The target was an ArsR-type helix-turn-helix protein from Enterobacterales, or possibly one domain of it, and the binder was a helical miniprotein of 71 residues.

Target sequence: MHDLSDEFQRANEAQFFLKSISNPSRLLILCALMKTPGLSNSEIATLCGLSVSSTSQYLVKMIDIGILERKKTGKEAHYSIKDERVIEVLTILKKIF

Starting binder sequence: SEEEEEKEKKYKELFEALLKFLEKNFGVDAKKLKETFEEVIEKNPDNFDLSVIAALLITLSVFLSALFSKN

Folding the sequences together gives this model.
């Protein structure tokens, strides 16, 4: 399915993935969720030093592109990393830095 | 200085690990990327916070786009 333009398509996919996590606020949120999966919006906002509104915008986008998943248990939604490639690259970053 | 050598060593280590990650997960040509990036990494005068990591990831995505653009 990808044989015809494989090299170009793979580069585009890699670029999209890198861009999706190359925002400092998104990286902060992802690091918090890697350490503690299942945090709520307000918990993430507090830990990352972001407003609830900004945090919500980042979370919505990251769910939309498949990086995070949302699960509602009780009165609040809770977030965790869905895309295991994110965990892999963050683990590399933490090991070196 | 020792501090500059330590930063450069970590940057290079990260870069090579990211190239392997991209090759494994996306099938990109790591050798093409490495050649373009080595000069930039040697001269980068930065620190090791999340803003620096984000900047590196953005830079890699731009280089991927440029290297694998059509034609």

The site was mostly helical, taking in target residues from E7 to L28 and from R85 to F97. It mixed nonpolar side chains with charged and polar ones, and the binder met it mainly with helices 1 and 3. Every structure and outcome here came from prediction, and no binding was measured. Each mutant was made from the best design so far, called the template, and compared with it. All substitutions were in the binder.

The first mutant combined F to E at position 21 with K to N at position 70, and computed binding fell sharply. In the template, F21 of helix 1 lay against the target's F17, V89 and I92, as well as R85 and E88, while K70, in the tail, made no lasting contact. The mutant could not be placed reliably on the target. A carboxylate among nonpolar groups and beside E88 was the likelier cause, though the pair did not separate the effects.

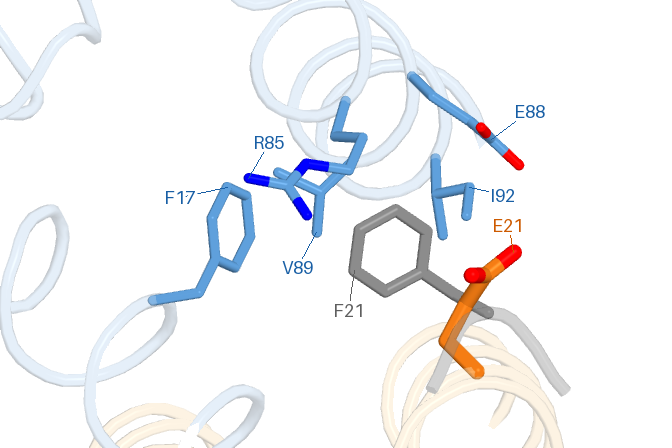
F to E at position 21, overlaid on the template's pose near target F17, R85, E88, V89 and I92, with the old side chain gray, the new one orange and target residues blue. Each close-up shows one of several predicted models, with close polar atoms joined by dashes; the text follows the consensus of the predictions, so the two can differ.

Next came S to F at position 51 and I to M at position 53, both in helix 3. Computed binding dropped steeply. The binder's I53 had rested on the target's L93, whereas S51 had no regular partner. The mutant's placement was too uncertain to show whether the added ring or the longer, more flexible methionine was responsible.

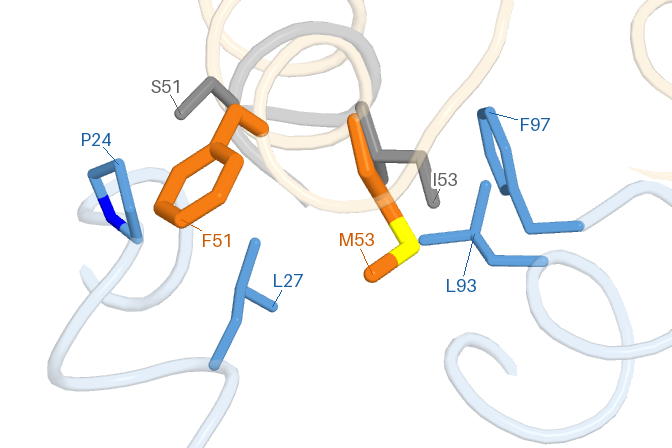
S to F at position 51 and I to M at position 53, with target P24, L27, L93 and F97.

With F to G at position 21 alone, computed binding went far down. The ring that had reached the target's F17, V89 and I92 was gone, and no dependable complex emerged. Since no charge had been added, losing the nonpolar packing appeared to be enough, although glycine may also have loosened the helix.

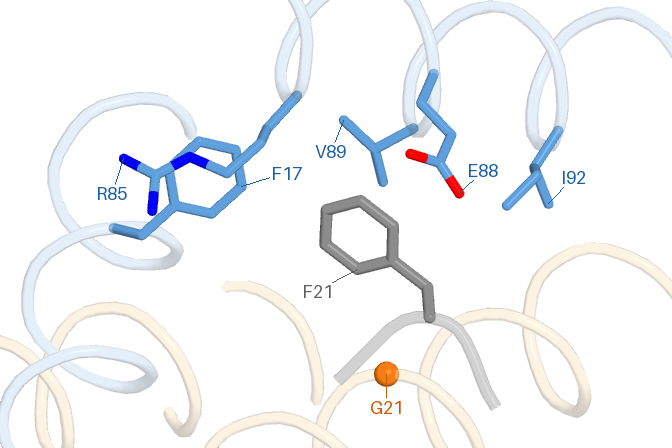
F to G at position 21, overlaid on the template's pose near target F17, R85, E88, V89 and I92.

Pairing F to K at position 26 with D to N at position 29 lowered computed binding greatly. F26, at the end of helix 1, had nestled against the target's E13, A14, F17 and R85, and D29, in the following loop, had sat near the like-charged target E7. The mutant's position on the target was unresolved. Neutralizing D29 should have eased a repulsion, so suspicion fell on the exchange of a broad ring for a flexible, charged chain.

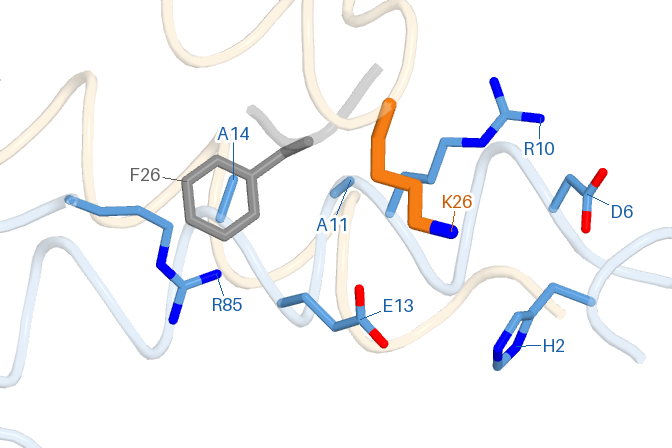
F to K at position 26, overlaid on the template's pose near target H2, D6, R10, A11, E13, A14 and R85.

A mutant with N to T at position 25 and I to G at position 58 raised computed binding. T25 leaned on the target's R85, as asparagine had. In helix 3, I58 had pressed on the target's S22, which glycine only grazed. Elsewhere the binder's A17, L50 and I53 gained contacts with the target's I92, P24 and L27, respectively, while a salt bridge from binder K32 to target E7 disappeared. Removing bulk may have let the helices settle closer, but neither substitution was tested alone. This mutant became the template.

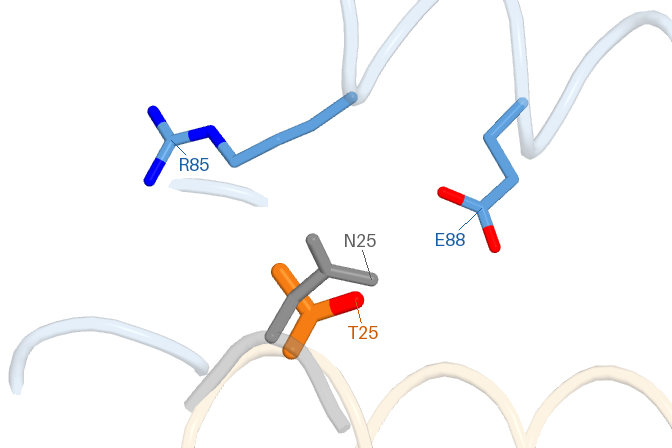
N to T at position 25, with target R85 and E88.

Computed binding went down with K to N at position 24. The lysine, on helix 1, had formed a salt bridge with the target's E88, and the asparagine held no lasting contact. It presumably lacked both the reach and the charge to pair with that glutamate.

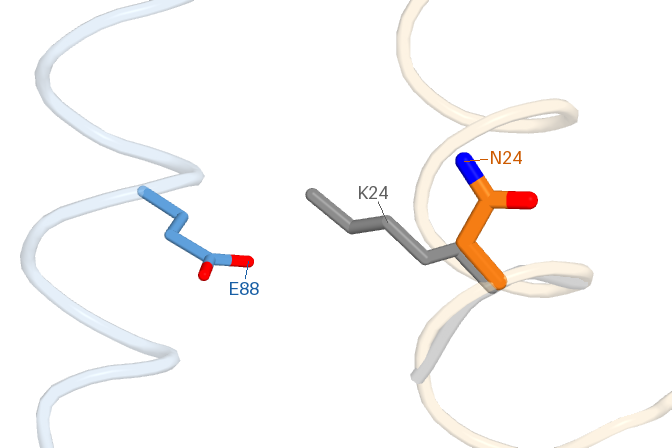
K to N at position 24, with target E88.

The substitution S to E at position 61 reduced computed binding. This serine in helix 3 had hydrogen-bonded to the target's Q15, including its backbone, and fitted against L18. Glutamate kept none of this, and the binder's A17, L50 and L64 lost their contacts with target I92, P24 and Q15. Such scattered losses suggested that a long, charged side chain did not fit here and shifted the binder.

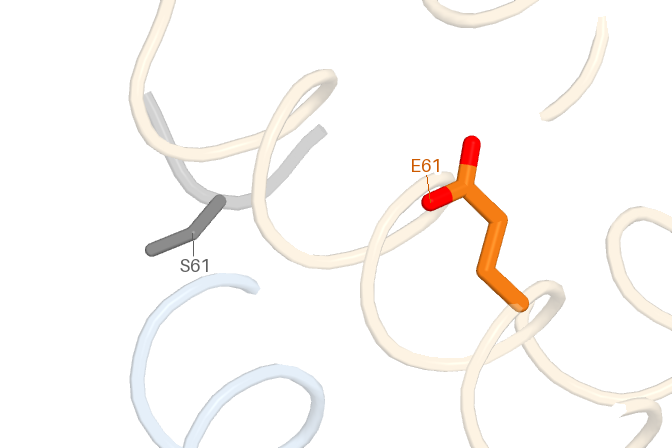
S to E at position 61, with the template overlaid on the mutant's pose and no target residue near enough to be drawn.

When E to F at position 13 was tried, computed binding declined. Both side chains, projecting from helix 1, touched the target's I96. The target's F97 gained contact with binder I53 and lost it with binder K10. These changes did not clearly explain the decline, but a more hydrophobic residue beside a hydrophobic partner was evidently no guarantee of improvement.

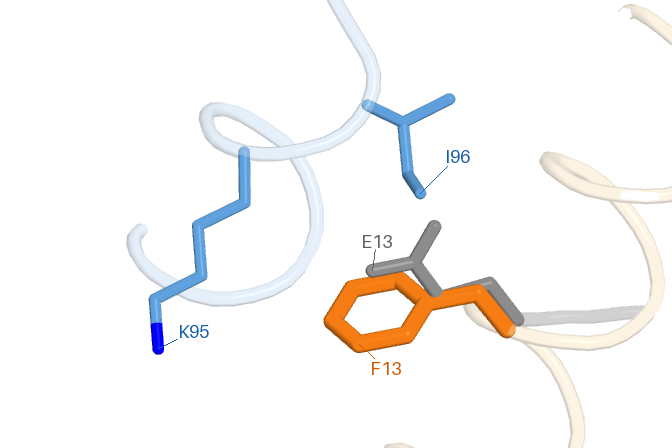
E to F at position 13, with target K95 and I96.

For K to M at position 10 together with F to W at position 68, the result was a large fall in computed binding. K10, in helix 1, had lain along the target's I96 and F97, whereas methionine merely brushed K95. At the end of helix 3, tryptophan kept the phenylalanine's contacts with target E7 and A11 and added L4 and F8. Binder E13 left target I96, binder F48 moved from F97 to I96, and binder L14 and L50 picked up I92 and F97. The rearrangement around the target's C-terminal end may have outweighed the larger ring's reach, though either substitution could have caused it.

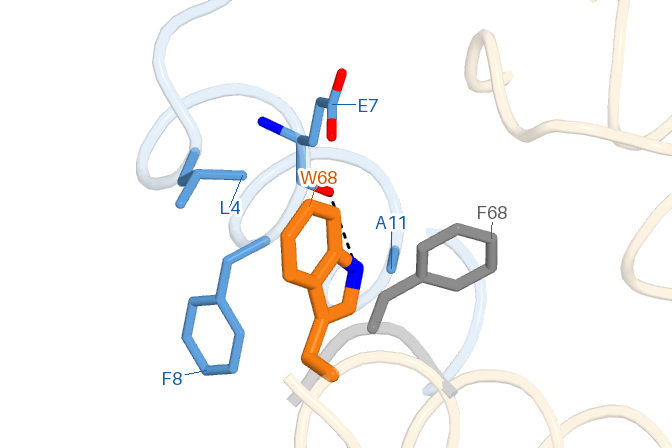
F to W at position 68, with target L4, E7, F8 and A11.

Another mutant carried F to W at position 26 and A to Y at position 54. Its computed binding was far lower. The binder's A54, in helix 3, had sat snugly against the target's S22, N23 and P24, and F26 against E13, A14, F17 and R85. No trustworthy complex was predicted. Both substitutions added bulk at occupied positions, so crowding at either was plausible.

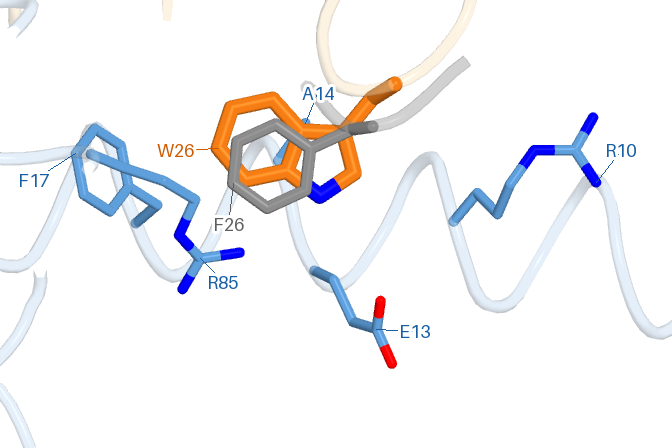
F to W at position 26, with target R10, E13, A14, F17 and R85.

On its own, F to D at position 26 sent computed binding steeply down, and the binder again had no reliable placement. Aspartate could not cover the target's A14 and F17 as the ring had, and it would have brought a negative charge near target E13. Together with the lysine and tryptophan mutants, this suggested a need for a nonpolar group of about phenylalanine's size, although only aspartate was tested alone.

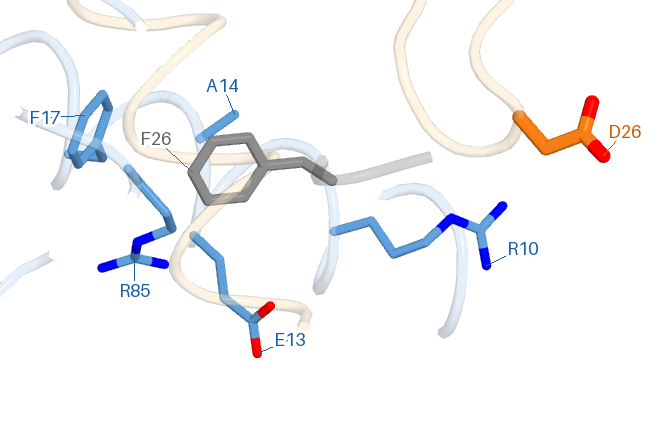
F to D at position 26, overlaid on the template's pose near target R10, E13, A14, F17 and R85.

With F to I at position 48, computed binding went up by a wide margin. This residue, in the loop before helix 3, touched the target's F97 both before and after, so the contacts did not account for the gain. The smaller, branched side chain may have fitted the target's ring more comfortably, or suited the binder's own loop. The substitution was carried forward into the new template.

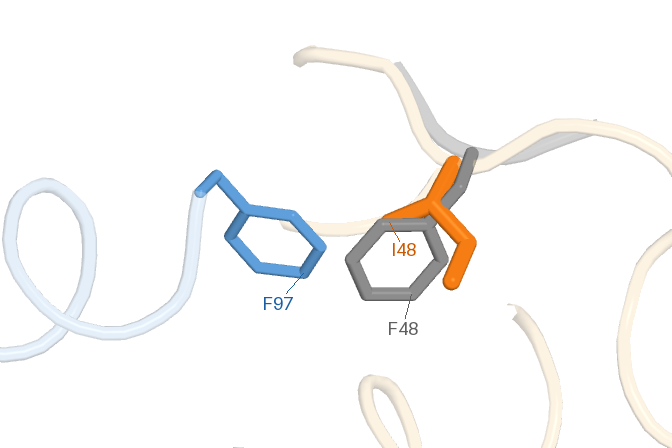
F to I at position 48, with target F97.

Combining L to I at position 50 with S to E at position 65, both in helix 3, brought computed binding down. Isoleucine retained the leucine's contacts with the target's P24, L27 and L28, and glutamate, like serine, only skimmed target Q15. With the partners unchanged, the cause was unclear, and could have been the altered branching or the new charge.

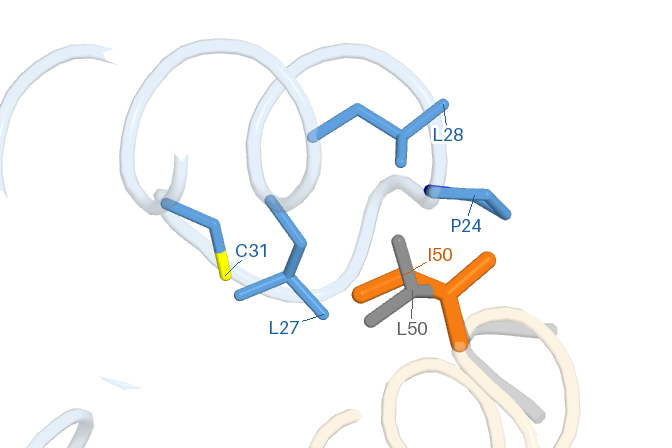
L to I at position 50, with target P24, L27, L28 and C31.

Computed binding held about steady after L to I at position 22 and I to V at position 53. The binder's I22, in helix 1, met the target's L18 just as leucine had. V53 kept target L93 and added L27, and binder V28 gained contact with target R10. These conservative exchanges seemed to preserve the nonpolar fit, and the template was retained.

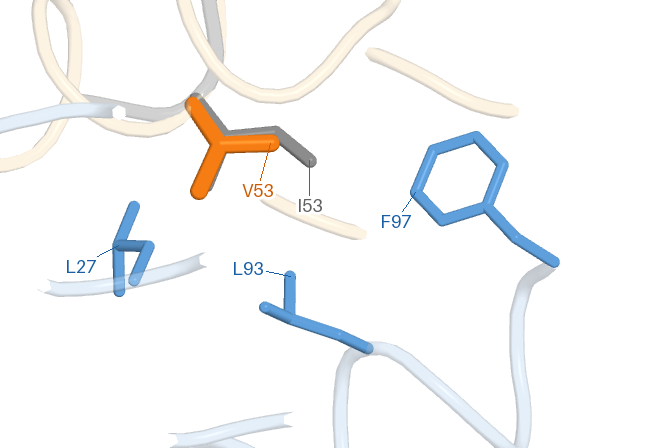
I to V at position 53, with target L27, L93 and F97.

A mutant bearing K to R at position 24 and L to G at position 50 lost much of its computed binding. Arginine kept the positive charge but not the salt bridge, scarcely reaching the target's E88. Glycine gave up the leucine's packing against target P24, L27 and L28. Binder F21 also lost target R85, while binder S65 moved against target Q15. Each substitution removed an interaction, so both may have contributed.

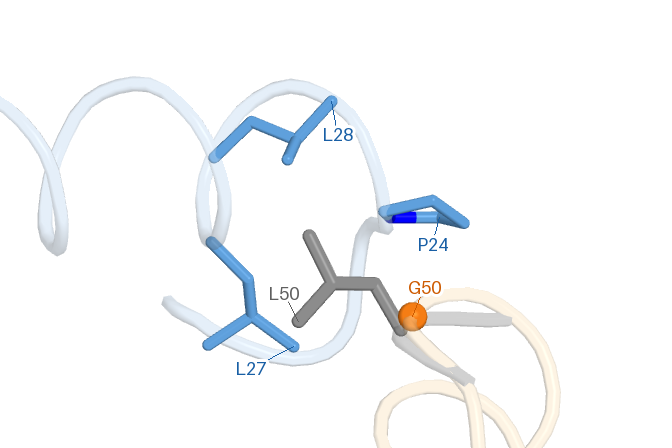
L to G at position 50, with target P24, L27 and L28.

Tested singly, S to E at position 65 cut computed binding sharply. The serine's faint contact with the target's Q15 vanished. Binder K10 and S61 lost target F97 and K19, while binder L57 gained target L18. Glutamate thus seemed to disturb the fit even at a lightly engaged position. It could have accounted for the earlier decline alongside isoleucine at position 50, though why that pair suffered less was unexplained.

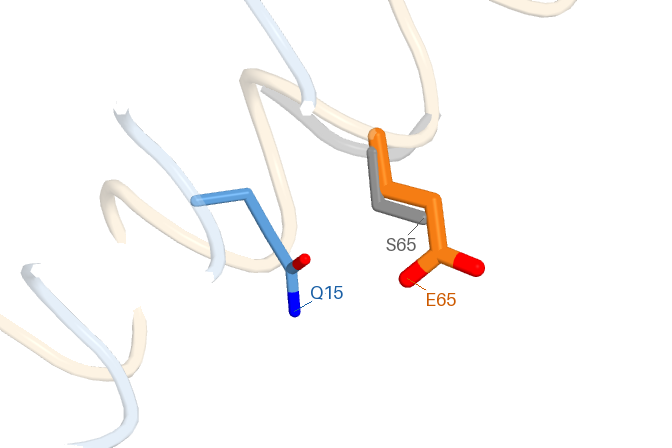
S to E at position 65, with target Q15.

Making S to A at position 61 left computed binding essentially unchanged. Alanine lost the hydrogen bond to the backbone of target Q15 and the contact with K19, but still fitted against Q15 and L18, and binder S65 drew closer to Q15. Set beside the glutamate result, this implied that being small and uncharged mattered more here than the hydroxyl did. The template kept its serine.

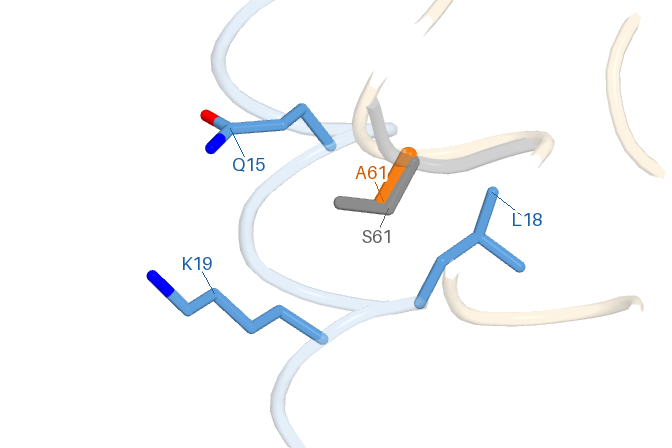
S to A at position 61, with target Q15, L18 and K19.

With A to D at position 17 and I to V at position 53, computed binding stayed about level. Aspartate, in helix 1, kept the alanine's contact with the target's I92 and formed a salt bridge with K95, while valine reached target L27 and F97 in addition to L93. Binder L18, I48 and L50 gained contacts with target I92, I96 and F97, but binder K10, E13 and L14 lost theirs with F97, I96 and L93. The gains and losses may have cancelled, and neither substitution was kept.

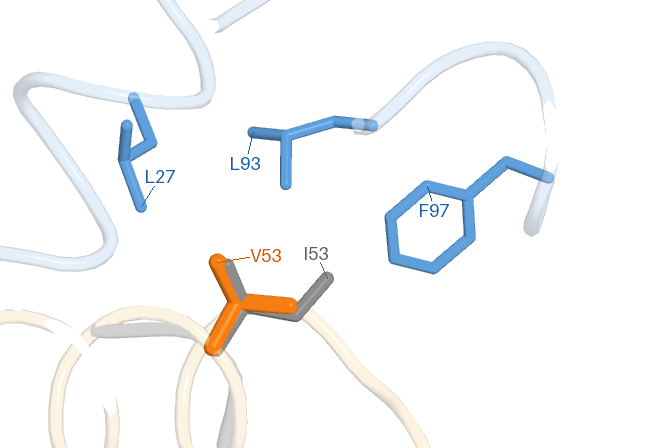
I to V at position 53, with target L27, L93 and F97.

The best design overall was therefore the template carrying N to T at position 25, I to G at position 58 and F to I at position 48. Its computed binding was far above that of the starting binder, and its interface was predicted with confidence.

Final binder sequence: SEEEEEKEKKYKELFEALLKFLEKTFGVDAKKLKETFEEVIEKNPDNIDLSVIAALLGTLSVFLSALFSKN

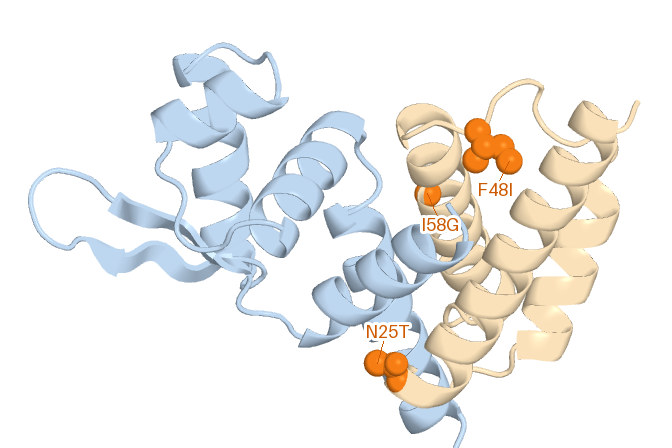
The whole final complex, with the target pale blue, the binder pale orange and the side chains that differ from the start shown as orange spheres.

For this target, the predictions favored a closely fitted, largely nonpolar interface. On binder helix 1, they favored phenylalanine at position 21 against target F17, V89 and I92, phenylalanine at position 26 against A14 and F17, and lysine at position 24 opposite E88. Isoleucine was preferred to phenylalanine at binder position 48, beside target F97. Along helix 3, the better designs had leucine at position 50 against target P24, L27 and L28, and isoleucine or valine at position 53 against L93. They also had small, uncharged residues at positions 54, 61 and 65, facing the target between Q15 and P24. Threonine at position 25 and glycine at position 58 were supported only as a pair.

The predictions argued against removing the rings at binder positions 21 and 26, and against asparagine at position 24, phenylalanine at position 13 and glutamate at position 61 or 65. With less certainty, because the evidence came from paired substitutions, they also disfavored bulkier rings at positions 26 and 68, tyrosine at position 54 and glycine at position 50.